The target was TsaE, a tRNA threonylcarbamoyladenosine biosynthesis protein from Pseudomonadota.

Target sequence: MANLAREIAASSHASDVIGLKGTLGAGKSFFAKNFINFLQEKPTEILSPTFNLVYSYNTRKGEVFHFDLYRLKNAGELENIGFFDALKNGICLIEWPEIAKNFLKKNYTEIEIKTIAGKEEAREIRITHS

Starting minibinder: NPEEDAANGRYLLIIVIGELPVPDEDEEEKEELDIPGETVQVLADRSFLSLIQTMIANREEVSYEEKGGKLYIRMVLREPINQ

This is the structural model for those sequences.
């Protein structure tokens, strides 16, 4: 997982958007941690955005916004958390991107992380781009 | 066998989906993707293919399947999930 996160981070540019799909415990936050830590000059603790909805980090590729949209009730709440400003100003990592789907049409890479039954240390990962 | 792979370390199965050229399209919009032993034509964003090409270059077990007008690329990563 960590090498995949680093490869994707290394190829990233400002205004790129990366959606992270998968069940709880699939590895979305671990991917995000490794992505952000790789881009940072000095790695920091990466906080869970589950309750605060967004955290941002300064990196050598600009600001990285780490969202968790799981708790949002509808897409109308996205403006209140600065979602659209973040899309313009940096790299966005979005956990649970489904509610924002209609706004993620360009420069969007989606990463779906699935667990494999009976193989807790393995993952199936699907990557698409639009 | 994934059971043997788990005993030697964790592994990650990567499946990447691209669009295949349709019979009535010209080659001007097609991009090339180099897979060990061959080159495959796909319809995909250039920057995304550059990322995929980098992933392929860093893997030893790469295969592909053409199904339903799409290209699926399977890559195996033999590393700890949490490292």
């Amino acid at each position: 997982m960590a090498n995949l996160a680093r490869e994707i981070a290394a190829s990233s540019h400002a205004s790129d958007v990366i959606g992270l799909k998968g069940t709880l415990g699939a590895g979305k936050s671990f991917f995000a941690k490794n992505f952000i830590n790789f881009l940072q000059e000095k790695p920091t603790e990466i906080l869970s955005p589950t309750f605060n909805l967004v955290y941002s980090y300064n990196t050598r590729k600009g600001e990285v916004f780490h969202f968790d949209l799981y708790r949002l009730k509808n897409a109308g709440e996205l403006e209140n958390i600065g979602f659209f400003d973040a899309l313009k100003n940096g790299i966005c990592l979005i956990e649970w991107p489904e509610i924002a789907k209609n706004f993620l049409k360009k420069n969007y890479t989606e990463i779906e992380i699935k667990t494999i039954a009976g193989k807790e240390e393995a993952r199936e990962i699907r990557i698409t781009h639009s | 066998n994934p059971e043997e792979d788990a005993a030697n370390g964790r592994y990650l199965l990567i499946i990447v989906i691209g669009e295949l050229p349709v019979p009535d399209e010209d080659e001007e919009e097609k991009e090339e993707l180099d897979i060990p032993g061959e080159t495959v034509q796909v319809l995909a964003d250039r920057s995304f293919l550059s990322l995929i090409q980098t992933m392929i270059a860093n893997r030893e077990e790469v295969s592909y399947e053409e199904k339903g007008g799409k290209l699926y690329i399977r890559m195996v990563l033999r590393e700890p999930i949490n490292q």

Nothing here was measured; every structure and outcome is a computed prediction.

## Design 1

Binding was modelled for p.Phe48Ile, which hurt it. In the binder's first helix, Phe48 had rested against target Ile127, Thr128 and His129. With isoleucine the binder could not be placed reliably, so a need for the broad aromatic ring was only an inference. The starting design was retained.

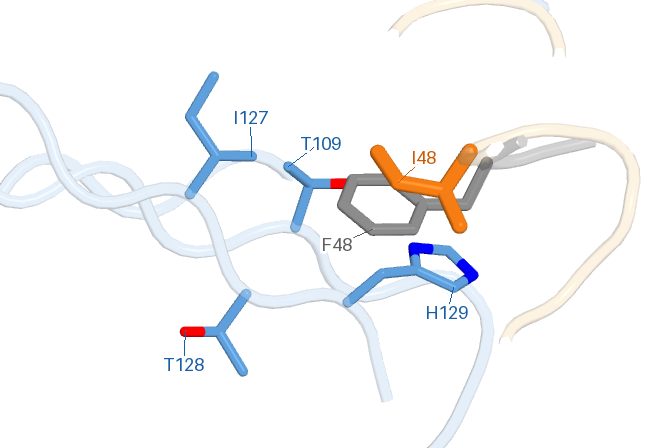
The p.Phe48Ile site, with the old side chain gray, the new one orange, and target Thr109, Ile127, Thr128 and His129 blue. Throughout, dashed lines are the polar contacts of just the one model drawn; the text counts only contacts that most of the models share.

## Design 2

When the binder took on p.Ala6His, its predicted engagement with the target was enhanced. Neither residue at this loop position touched the target steadily, but binder Tyr11 gained a backbone hydrogen bond to target Arg123, suggesting an indirect effect. His6 was carried forward.

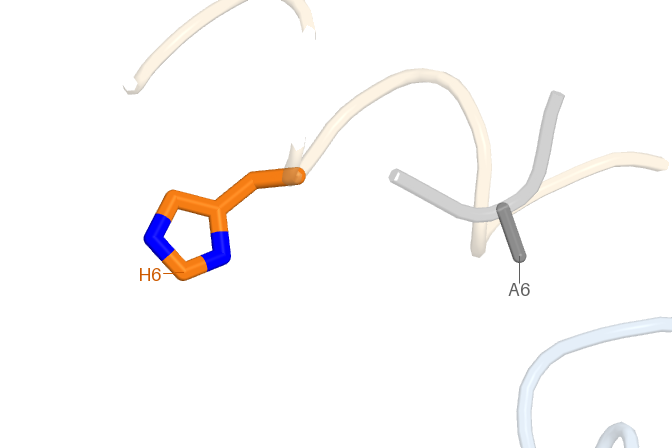
The p.Ala6His site, with the old binder overlaid on the new pose and no target residue near enough to draw.

## Design 3

All told, the variant with p.Leu12Val, p.Asp45His and p.Phe48Leu was predicted to bind far more weakly than the best design so far. Binder Leu12 had nestled among target Met1, Leu4, Arg123 and Ile125, while binder Asp45 and Phe48 both met target His129. No dependable pose emerged to explain the loss, and all three were dropped.

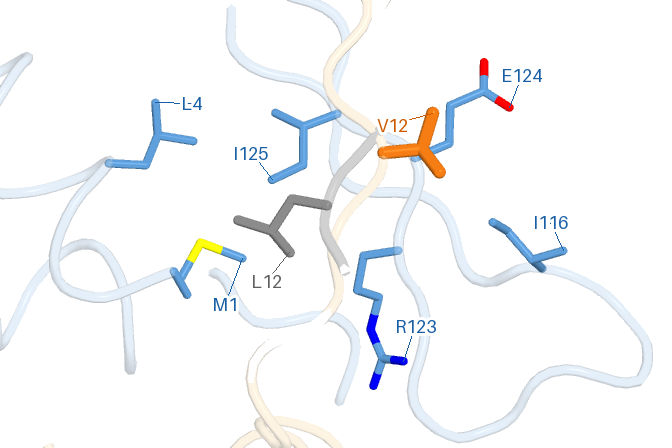
The p.Leu12Val site with target Met1, Leu4, Arg123 and Ile125.

## Design 4

When p.Leu51Ala went into the binder, predicted affinity fell. The helical leucine had reached target Ile8 and Ser11, whereas alanine only grazed Ser11, probably being too short to bridge the helices. Binder Tyr11 and Leu12 also lost contacts with target Arg123. Leu51 stayed.

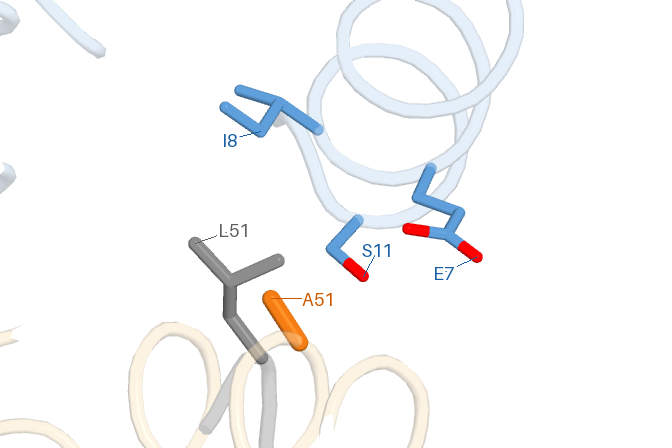
The p.Leu51Ala site with target Glu7, Ile8 and Ser11.

## Design 5

Binding was computed for p.Tyr11Ala, p.Ile17Glu and p.Thr54Arg, which together hurt it. Binder Ala11 kept the backbone bond to target Arg123 but lost the ring's packing against target Ile116, Lys119 and Ala122. Binder Glu17 preserved its strand contacts, and Arg54 gained a hydrogen bond to target Ser11. The lost packing was a plausible but unisolated cause, and the set was dropped.

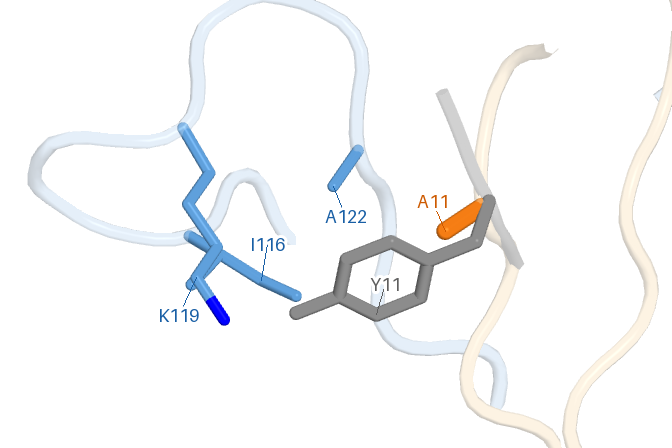
The p.Tyr11Ala site with target Ile116, Lys119 and Ala122.

## Design 6

With p.Arg59Tyr, the binder's expected engagement was enhanced. This loop position traded a salt bridge to target Glu7 for light contact with target Leu4 and Glu7. Binder Leu77 gained packing against target Leu4 as binder Ile14 lost it. Local repacking may have helped, though the contacts did not clearly explain the gain. Tyr59 was carried forward.

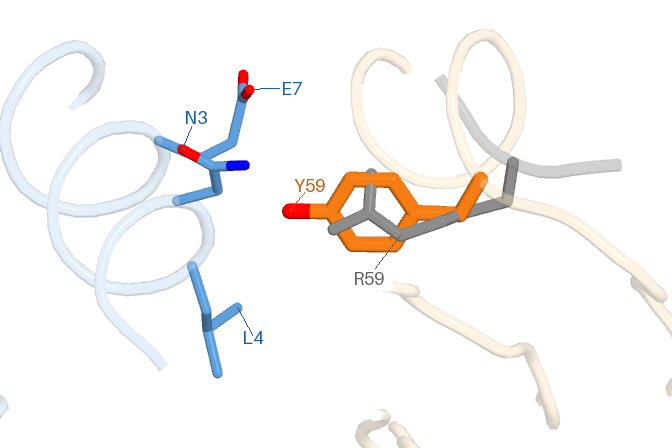
The p.Arg59Tyr site with target Asn3, Leu4 and Glu7.

## Design 7

Overall, the p.Leu12Ser variant was predicted to bind far more weakly. The loop leucine had lain against target Leu4, Arg123 and Ile125; small, polar serine merely brushed Arg123. The pose moved, and binder Tyr11 and Leu13 lost their backbone bonds to target Arg123, suggesting that leucine had anchored this arrangement. The replacement was not kept.

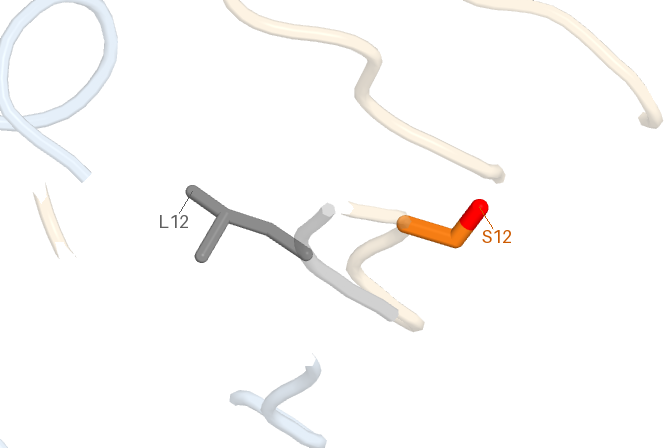
The p.Leu12Ser site, with the old binder overlaid on the new pose and no target residue near enough to draw.

## Design 8

When p.Leu12Ser, p.Gly18Ile and p.Leu77Glu went in together, predicted affinity rose. Binder Ser12 formed a backbone bond to target Glu121, Ile18 met target Ile127 where glycine had made no steady contact, and Glu77 hydrogen-bonded to target Asn3.

The binder's first strand slid by two residues, so its Ile15 paired with target Arg123 and Ile125 instead of Ile125 and Ile127. Since serine alone had been harmful, one or both companions probably supported the new register. All three were carried forward.

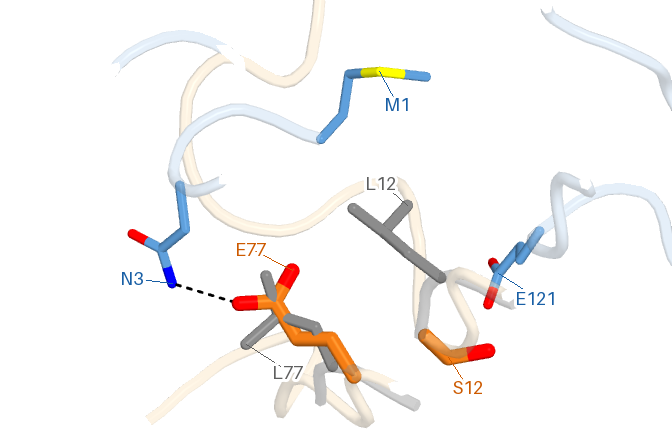
The p.Leu12Ser and p.Leu77Glu sites with target Met1, Asn3 and Glu121, the old binder overlaid on the new pose.

## Design 9

Binding was modelled for p.Ile15Trp, p.Ile17Thr and p.Pro80Lys, which weakened it. Both strand positions kept their backbone bonds but lost packing against target Glu124, and position 17 also left target Arg126. Binder Lys80 made no steady contact. Strand pairing alone seemed insufficient, and none was kept.

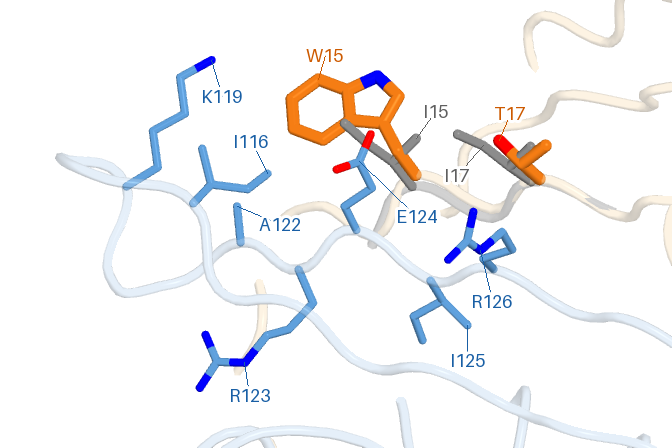
The p.Ile15Trp and p.Ile17Thr sites with target Ile116, Lys119 and Ala122 through Arg126.

## Design 10

When the binder took on p.Leu51Ile, its predicted engagement was impaired. Leucine had touched target Glu7, Ile8 and Ser11; isoleucine, equal in size but branched nearer the backbone, reached only Ser11. As with alanine, reach appeared to matter, and Leu51 stayed.

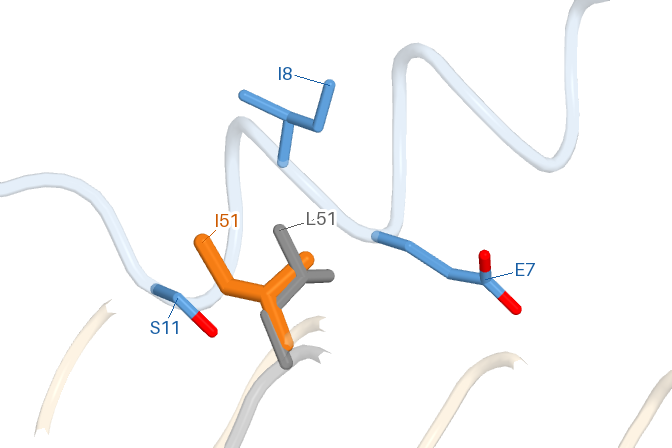
The p.Leu51Ile site with target Glu7, Ile8 and Ser11.

## Design 11

All told, the variant with p.Ile15Trp, p.Asp45Glu and p.Gln53Glu was predicted to bind more weakly. Binder Trp15 kept its strand contacts, and position 53 stayed off the target. The longer Glu45 lost aspartate's hydrogen bond to target His129, a possible cause that was not isolated. The set was dropped.

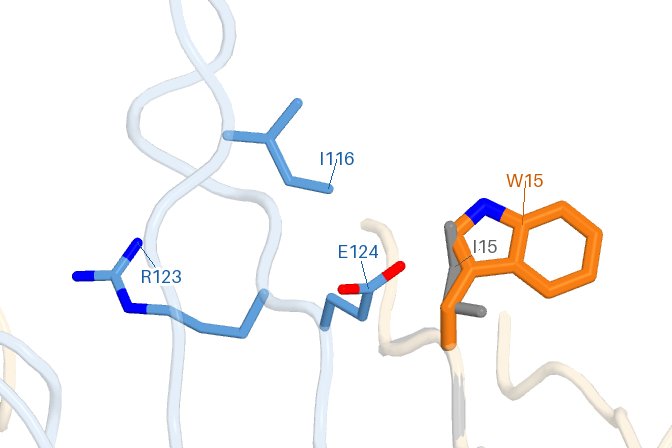
The p.Ile15Trp site with target Ile116, Arg123 and Glu124.

## Design 12

When p.His6Val, p.Glu77Arg and p.Glu79Phe went in, computed affinity fell. Binder position 77 exchanged its hydrogen bond to target Asn3 for a salt bridge to target Glu7, while binder positions 6 and 79 remained marginal. Binder Ile14 lost packing against target Met1 and Ile125, which the bridge apparently did not repay. None was kept.

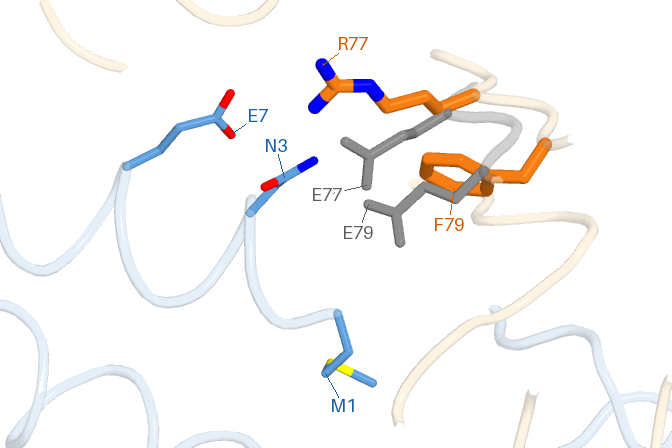
The p.Glu77Arg and p.Glu79Phe sites with target Met1, Asn3 and Glu7.

## Design 13

Binding was computed for p.Ala7Glu, p.Ser12Thr and p.Ile17Thr, which together neither helped nor hurt appreciably. Binder Thr12 added hydrogen bonding and packing with target Glu121. However, binder Glu7 approached the like-charged target Glu120, and Thr17 lost packing against target Glu124 and Arg126. These effects may have cancelled, and the best design so far stood.

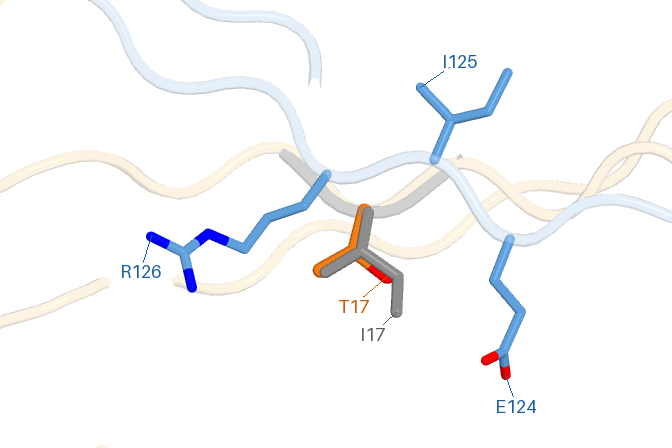
The p.Ile17Thr site with target Glu124, Ile125 and Arg126.

## Design 14

With p.Arg74Lys, the binder's expected engagement was preserved. This strand position kept its positive charge and had no steady target contact either way. The replacement was not adopted.

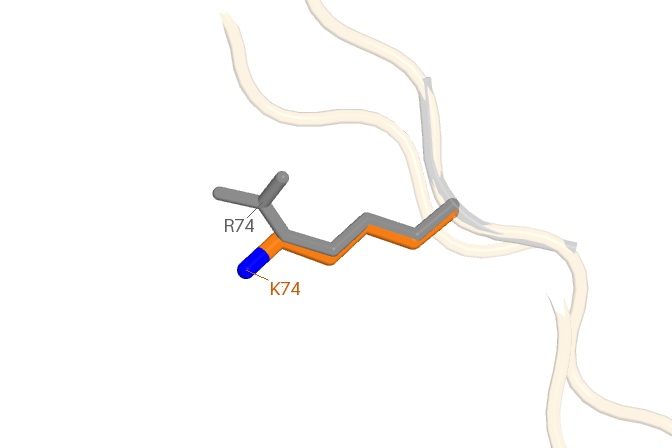
The p.Arg74Lys site, with no target residue near enough to draw.

## Design 15

Overall, the p.Tyr59Glu variant was predicted to bind more weakly. Tyrosine had by now been hydrogen-bonding and packing with target Glu7; glutamate instead set a negative charge beside it, probably causing repulsion. Binder Met55 also lost contact with target Leu4. Tyr59 stayed.

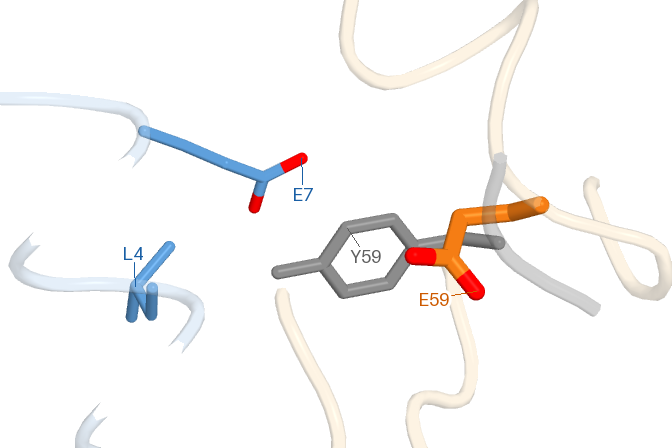
The p.Tyr59Glu site with target Leu4 and Glu7.

## Design 16

When p.Asn8Met, p.Ile15His and p.Met55Arg went in, predicted affinity fell sharply. Binder Met8 remained peripheral, His15 kept its strand contacts, and Arg55 added a salt bridge to target Glu7. However, binder Leu13 lost its hold on target Glu121 and Ala122, and Val16 on target Ile127. Placing polar groups at hydrophobic positions may have been costly. All three were dropped.

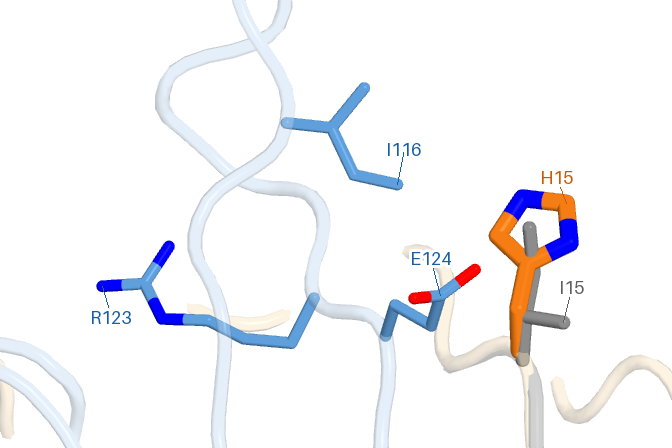
The p.Ile15His site with target Ile116, Arg123 and Glu124.

## Design 17

Binding was modelled for p.Ile17Met, p.Glu19Lys and p.Phe48Leu, which hurt it greatly. Binder Met17 lost the backbone bond to target Ile125, Lys19 disengaged from target Ile127 and Thr128, and Leu48 touched target His129 but no longer Ile127. The pose shifted, apparently back toward the earlier register. No single replacement could be blamed, and none was kept.

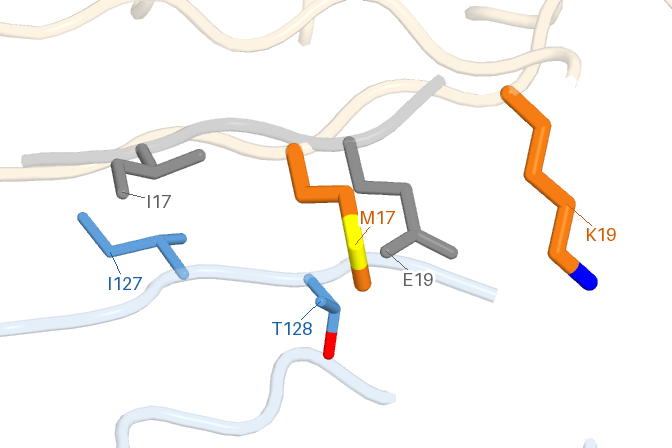
The p.Ile17Met and p.Glu19Lys sites with target Ile127 and Thr128, the old binder overlaid on the new pose.

## Design 18

When the binder took on p.Leu13Pro, its predicted engagement was preserved. Proline, lacking an amide hydrogen, lost the backbone bond to target Glu121 but kept that to Arg123 and the packing against Ala122. This end of the strand seemed tolerant. Leu13 stayed.

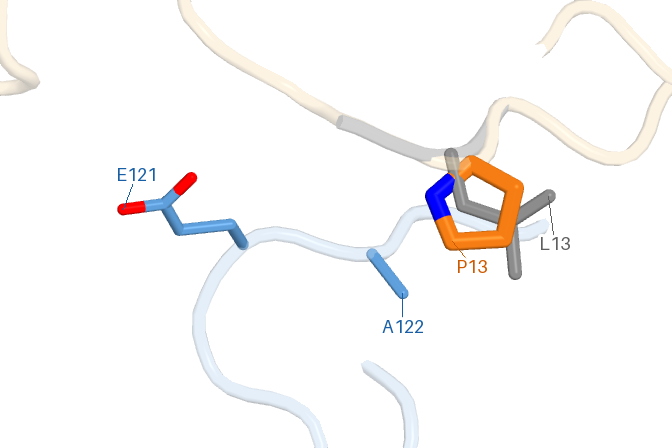
The p.Leu13Pro site with target Glu121 and Ala122.

## Design 19

All told, the p.Arg10Tyr variant was predicted to bind about as before. Tyrosine lay against target Glu121, which the loop arginine had only grazed, but this contact apparently added little. It was not adopted.

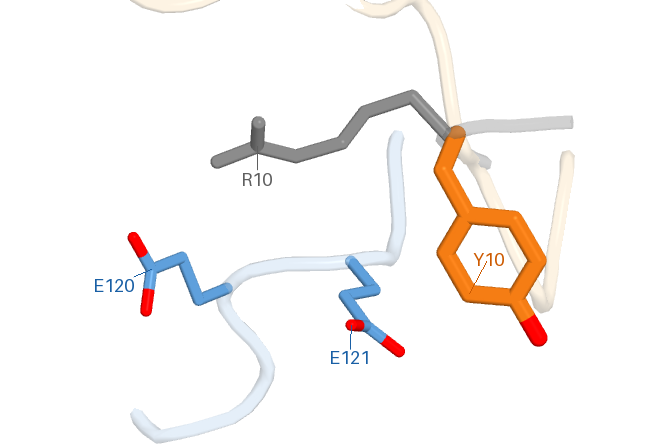
The p.Arg10Tyr site with target Glu120 and Glu121.

## Final design

Design 8 was best overall, with predicted binding far better than the start. It carried p.Ala6His, p.Leu12Ser, p.Gly18Ile, p.Arg59Tyr and p.Leu77Glu.

Final sequence: NPEEDHANGRYSLIIVIIELPVPDEDEEEKEELDIPGETVQVLADRSFLSLIQTMIANYEEVSYEEKGGKLYIRMVEREPINQ

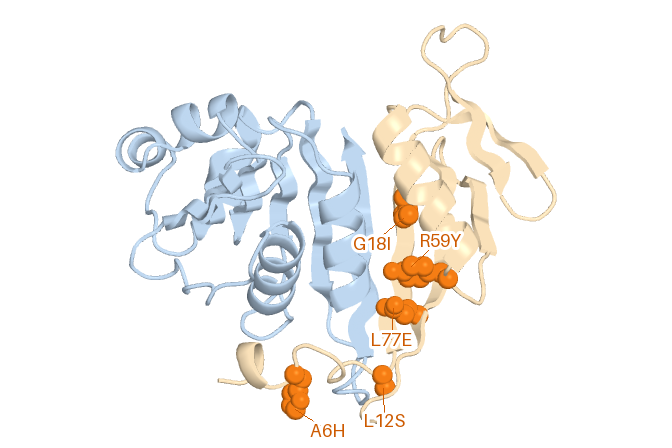
The final complex, with the target pale blue, the binder pale orange and side chains differing from the start as orange spheres.

## What the predictions favored

The predictions favored pairing binder residues 12 to 19 along target Glu121 to Ile127, backbone to backbone, with hydrophobic side chains such as isoleucine at binder positions 15, 17 and 18. Binder Ser12 was favored only alongside Ile18 and Glu77, the latter bonding to target Asn3; without them, leucine was preferred.

Around this strand, they favored the binder's aromatic Phe48 against target Ile127 and His129, its Leu51 against the target's first helix, and its neutral Tyr59 beside target Glu7. Combined replacements gave less certain support to the binder's aromatic Tyr11, short acidic Asp45 and hydrophobic Met55, while His6 seemed to help indirectly.

They disfavored shortening or rebranching binder Leu51, removing the ring at position 48 and placing an acid at position 59. Salt bridges to target Glu7 were no guarantee of improvement: designs that gained one while losing packing elsewhere were predicted to bind more weakly.